Mutations in a minibinder against a fungal ACB domain

The target, from an ACB domain-containing protein of Sordariomycetes: MATSEAFQKAAEDSKKLTSKPDNDDLLDLYALYKVANGEDFSKAPAPGMFDLKGKAKYNAWRKVVDEGVKPEQAQEKYIAKVEEMKTKYGYDENKEPEAVGAS

The starting minibinder, 90 residues long: SLFDSLDAKPGGPKFSEDEIDRLQKKFESPEVKRFIARAFARFRRKRRRGLSYSESARQTFKEMPDEAARYSREELEDLAKLIAEEFQLQ

In silico complex, binder last:
Amino acid sequence: MATSEAFQKAAEDSKKLTSKPDNDDLLDLYALYKVANGEDFSKAPAPGMFDLKGKAKYNAWRKVVDEGVKPEQAQEKYIAKVEEMKTKYGYDENKEPEAVGAS
Amino acid sequence: SLFDSLDAKPGGPKFSEDEIDRLQKKFESPEVKRFIARAFARFRRKRRRGLSYSESARQTFKEMPDEAARYSREELEDLAKLIAEEFQLQ
Repeated sequence: MATSEAFQKAAEDSKKLTSKPDNDDLLDLYALYKVANGEDFSKAPAPGMFDLKGKAKYNAWRKVVDEGVKPEQAQEKYIAKVEEMKTKYGYDENKEPEAVGAS
Repeated sequence: SLFDSLDAKPGGPKFSEDEIDRLQKKFESPEVKRFIARAFARFRRKRRRGLSYSESARQTFKEMPDEAARYSREELEDLAKLIAEEFQLQ
């Protein structure tokens, strides 16, 4: 599955937010990113007890899959989510990238 | 009370990514993991009976006094956060 140029730019922009996003927003971005790239949820390893980050990510990804969101739809939703987060958290195109919403 | 922050929000406590990372790193040892697994079983039973998050945590550690005595009040509060988050993610 090829991702759009707009999606790739959104992924870059999400690393340049000027304040720390809420965990729920980061999980939503993570889940949309996984679906947008066509990753297969049925192959995702189940997280163990007290693997809190792993469980949160697994649950967020499952939710997007269960909603029937397809990869192209996830790319569009991801782009829209990043634009929303730029407004909510601030954005600086010259900022040194940080890991946001990535695995 | 010590665990009241667990009831601060409707639907249960919410934790930032940084707070989850801090808690997981702070309590990585196998000994702590065995303790909180046993504590979780007690906590889960109390939650299923309708007790609040804070009361479930309080009663759980009260029932494990020798093990709980090995931890500071701050550490028990942090352990309760781990247990509460695990419960929410089931």

The site centers on the target's loop residues Met49 and Phe50 and the helix after them, where Leu52 lies beside Lys53 and Lys55. The binder meets this mix of hydrophobic surface and positive charge with helices 2, 3 and 6. All structures and binding outcomes here are computed, and none has been measured. Each variant is compared with its parent, the best binder up to that point.

If E17H and D21N were made, binding would probably be compromised. In the parent, Glu17 and Asp21 on helix 2 both form salt bridges with target Lys53. The variant has no reliable pose; losing negative charge beside that lysine is a plausible cause.

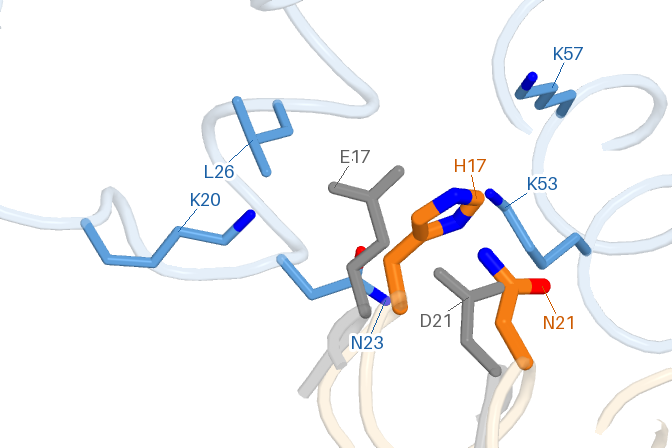
E17H and D21N laid onto the parent's pose near target Lys20, Asn23 and Lys53, with old side chains gray, new ones orange and target residues blue. Only one of the repeated predictions is pictured each time, with dashes for its possible hydrogen bonds; only those that persist from model to model count as bonds in the text.

The D21V and Q24L mutations compromise predicted affinity. Valine cannot pair with target Lys53, and leucine cannot replace the hydrogen bond from binder Gln24 to the target's Phe50 backbone. Either loss could matter, but the complex is too uncertain to tell.

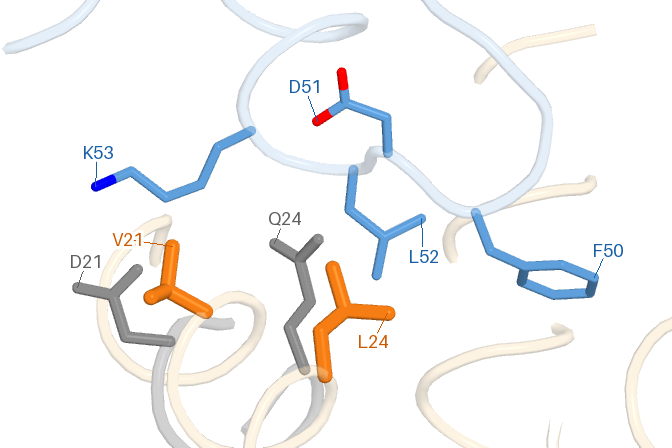
D21V and Q24L superposed on the parent's pose beside target Phe50 and Lys53.

Due to F15W and L89E, the modeled interaction is undermined. Binder Phe15, in a loop, has no stable contact here, whereas Leu89 on helix 6 lies against target Leu52, Lys55 and Ala56. I suspect the new charge on that patch, though there is no trustworthy pose to check.

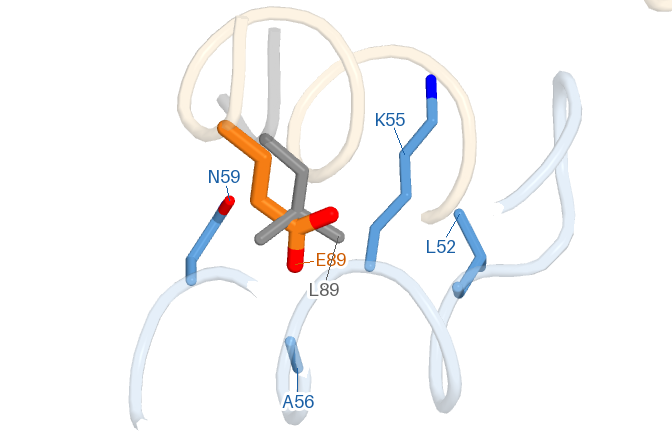
L89E on the parent's pose, with target Leu52, Lys55, Ala56 and Asn59.

Consider E17F. Relative to the parent, predicted affinity is greatly raised. Binder position 17 gives up its salt bridge but still touches target Lys53, and now reaches target Asn23, Leu27 and Ala56, with a backbone hydrogen bond to Asn23. Covering this surface with a ring seems worth more than the charge pair. This variant becomes the parent.

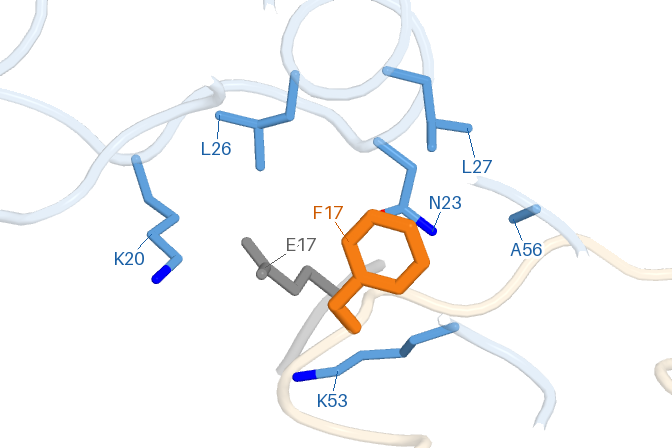
E17F among target Asn23, Leu26, Leu27, Lys53 and Ala56.

What is modeled next is E86Y, and it appears to impair binding severely. Glu86, on binder helix 6, rests against target Met49, Phe50 and Lys55 and pairs with the lysine's charge. Tyrosine keeps the hydrogen bond to the Phe50 backbone but trades Met49 and Lys55 for target Leu52. Binder Phe40 and Ile83 also leave Phe50 as Lys33 moves in, suggesting that the disruption extends beyond the lost salt bridge.

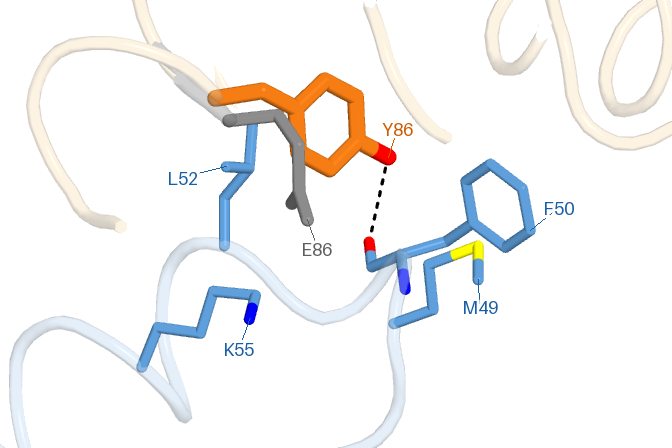
E86Y with target Met49, Phe50, Leu52 and Lys55.

Introducing S16Y and I36Q sharply lowers computed affinity. Binder loop residue 16, which only grazed target Asn23, now lies against target Lys20, Pro21 and Asp22. On helix 3, however, the polar Gln36 loses isoleucine's contact with target Phe50, and binder Glu86 exchanges target Met49 for Leu52. Either mutation could be responsible.

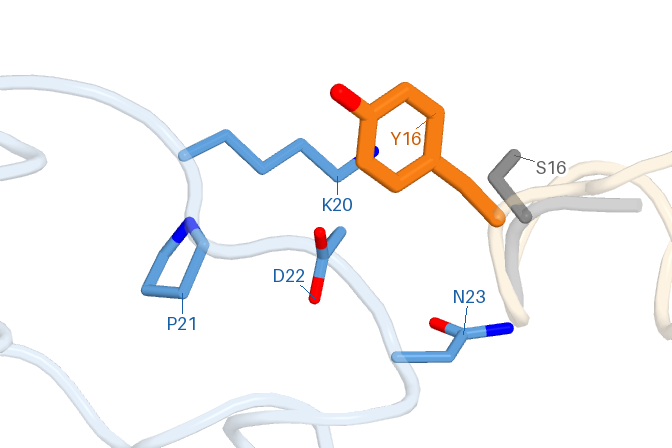
S16Y beside target Lys20, Pro21, Asp22 and Asn23.

If Q24M and L82I were made, binding would probably be much weaker. Binder Met24 touches target Phe50 and Leu52 but lacks glutamine's hydrogen bond to the Phe50 backbone. On helix 6, position 82 stays marginal, while Ile83 loses target Phe50 and Leu89 loses target Ala56. Both the missing bond and the looser packing may contribute.

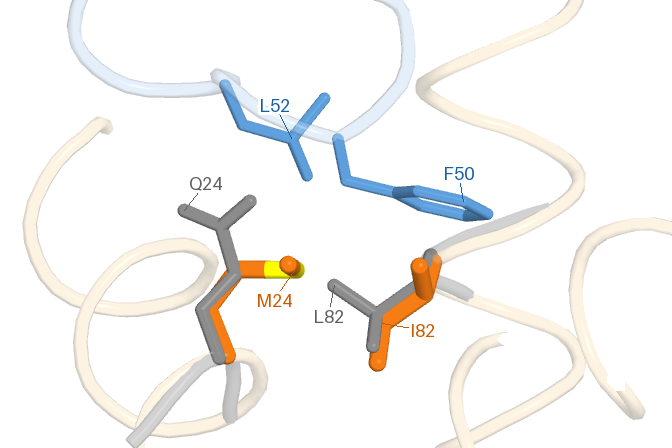
Q24M and L82I near target Phe50 and Leu52, with the parent laid onto the new pose.

The K14G and E86P mutations badly compromise predicted affinity, and no dependable complex emerges. They remove the salt bridges from binder loop residue Lys14 to target Asp24 and from binder Glu86 to target Lys55. Proline, lacking a backbone amide hydrogen, may also distort helix 6.

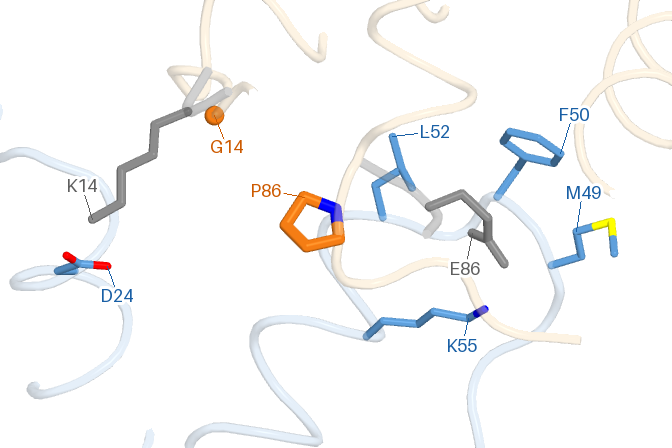
K14G and E86P on the parent's pose, with target Asp24, Phe50 and Lys55.

Due to I36Y, the interaction is predicted to weaken. Binder Tyr36 keeps target Phe50, adds Met49 and hydrogen bonds to Lys55, but the binder shifts. Helix 2 picks up new contacts, while the Lys14 salt bridge and the backbone hydrogen bonds from binder Phe15 and Phe17 to target Asn23 disappear. Accommodating the larger ring apparently costs more than it returns.

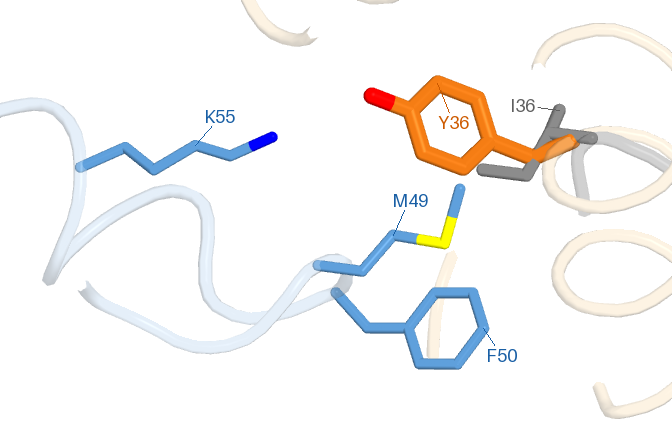
I36Y with target Met49, Phe50 and Lys55, the parent superposed on the new pose.

Consider F17L with E86I. Expected affinity falls far below the parent's. Binder Leu17 retains only target Asn23 from the surface the ring covered. Binder Ile86 touches target Met49 and Leu52 but can neither pair with Lys55 nor hydrogen bond to Phe50. Hydrophobicity alone seems insufficient, although the two effects cannot be separated.

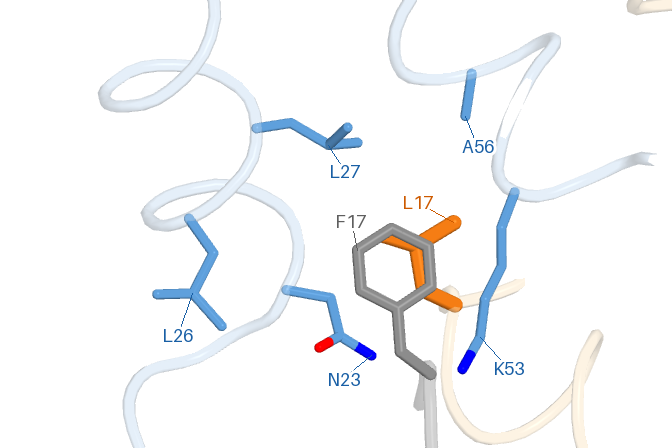
F17L with target Asn23, Leu26, Leu27, Lys53 and Ala56.

Modeled here are D21Y and E85Y, which appear to impair binding greatly. In the parent, Asp21 pairs with target Lys53, and Glu85 on helix 6 leans on target Leu52. The variant cannot be placed with confidence, so lost charge and added bulk remain only candidate explanations.

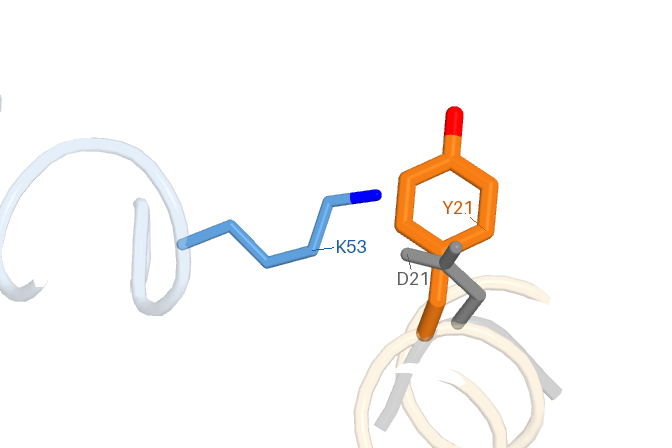
D21Y on the parent's pose beside target Lys53.

Introducing F40I and L89H lowers predicted affinity steeply and leaves the binding mode unresolved. The parent's Phe40, on helix 3, covers target Met49 and Phe50, and its Leu89 covers target Leu52, Lys55 and Ala56. A smaller side chain at the first and a more polar one at the second plausibly fit less well.

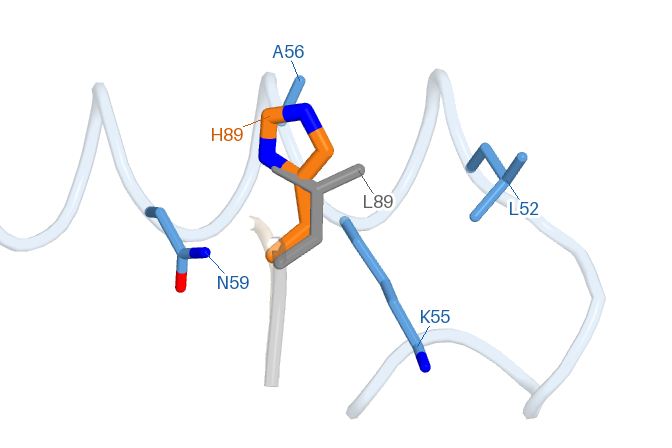
L89H with target Leu52, Lys55, Ala56 and Asn59.

If F15L and E85L were made, binding would probably be improved. Binder Leu15 keeps the backbone hydrogen bond to target Asn23, and Leu85 stays on target Leu52, though binder Lys14 loses its salt bridge. Leucine may suit that nonpolar neighbor better than glutamate does, but neither mutation is tested alone. Both are carried forward.

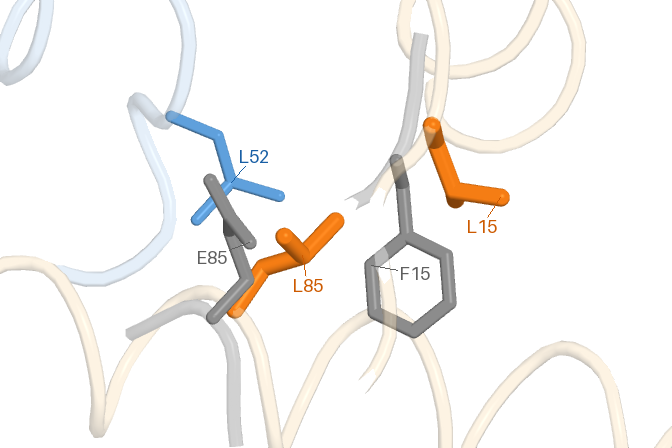
F15L and E85L, with target Leu52.

The D21M and A37L mutations heavily compromise computed affinity, with no credible pose to inspect. Methionine cannot maintain the salt bridge to target Lys53. Binder Ala37, on helix 3, only brushes target Met49 and Phe50, and leucine might crowd them.

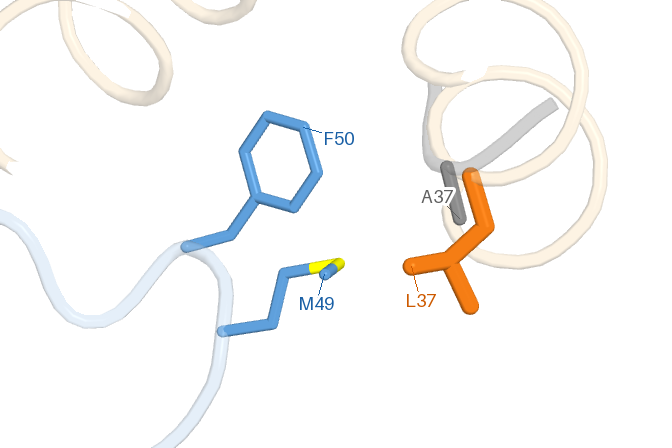
A37L beside target Met49 and Phe50.

Due to F17S and I83P, the modeled interaction is seriously undermined. The parent's Phe17, which now also reaches target Leu26, shrinks to a serine touching only target Asn23. Binder Pro83 loses target Phe50 and may bend helix 6. The pose shifts, and binder Leu15 and Glu86 lose their hydrogen bonds to the target.

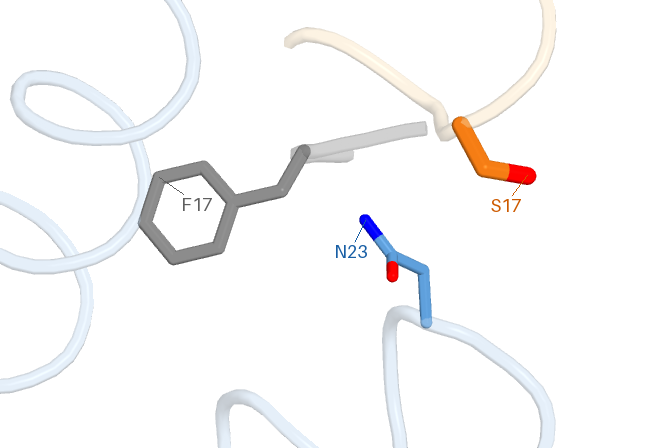
F17S near target Asn23, with the parent laid onto the new pose.

Consider S16L. Predicted affinity is far lower than the parent's. Either side chain merely skims target Asn23, so local contacts explain little. Nearby, binder Phe17 loses target Leu26 and its hydrogen bond to Asn23, and binder Asp21 no longer packs against target Lys53. Serine may help set the backbone where the loop enters helix 2.

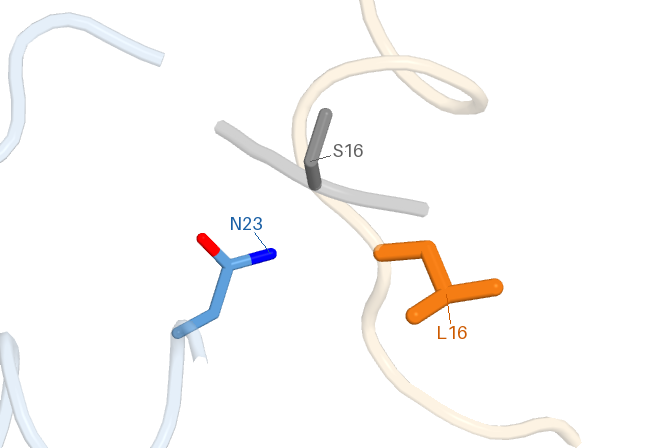
S16L beside target Asn23.

What is modeled in this case is D4A with I36L, and it appears to enhance binding. Binder position 4, on helix 1, has no persistent target contact either way, and Leu36 rests on target Phe50 as isoleucine did. Leucine may fit the ring better, but the contacts do not explain the gain. Both mutations are kept.

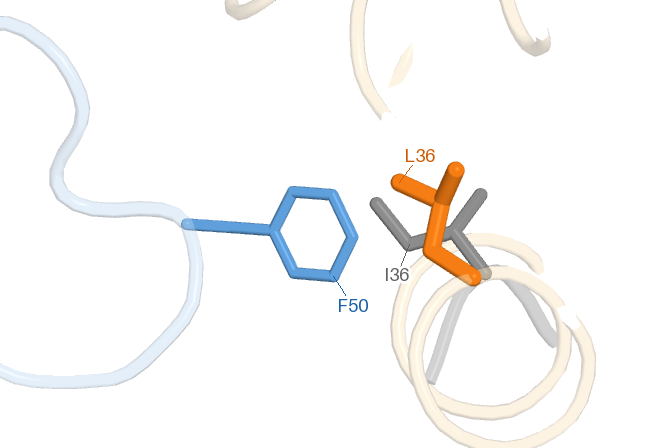
I36L beside target Phe50.

The best design carries D4A, F15L, E17F, I36L and E85L, has a confidently modeled interface, and is predicted to bind far better than the start. Its sequence: SLFASLDAKPGGPKLSFDEIDRLQKKFESPEVKRFLARAFARFRRKRRRGLSYSESARQTFKEMPDEAARYSREELEDLAKLIALEFQLQ

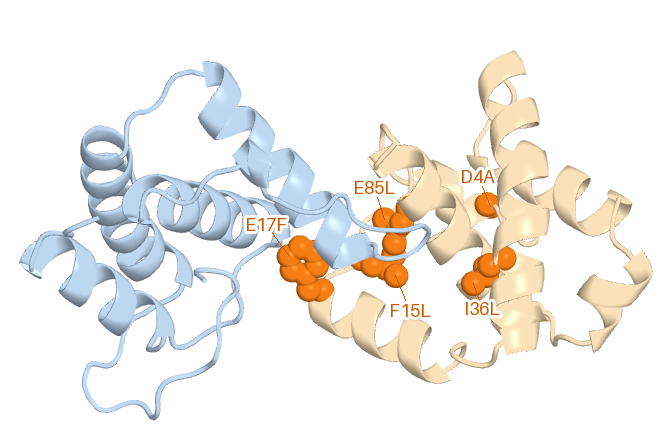
The whole final complex, with the target pale blue, the binder pale orange and side chains that differ from the start as orange spheres.

The predictions favor a binder with phenylalanine at 17, spanning target Asn23, Leu26, Leu27, Lys53 and Ala56; this is the only gain traced to a single mutation. They also favor nonpolar cover for target Phe50, supplied by binder Leu36, Phe40, Leu82 and Ile83, and for target Leu52, supplied by binder Ile20, Leu85 and Leu89.

Around that packing, the preferred designs keep polar partners: binder Asp21 for target Lys53, binder Glu86 for target Lys55 and the Phe50 backbone, and binder Gln24 for the same backbone. Binder Asp18 pairs with target Lys20 but is untested. Single mutations argue against tyrosine at binder positions 36 and 86 and against replacing the small Ser16 with leucine. Paired mutations argue, less directly, against removing the charge at 21, putting polar residues at 36 or 89, and placing proline in helix 6.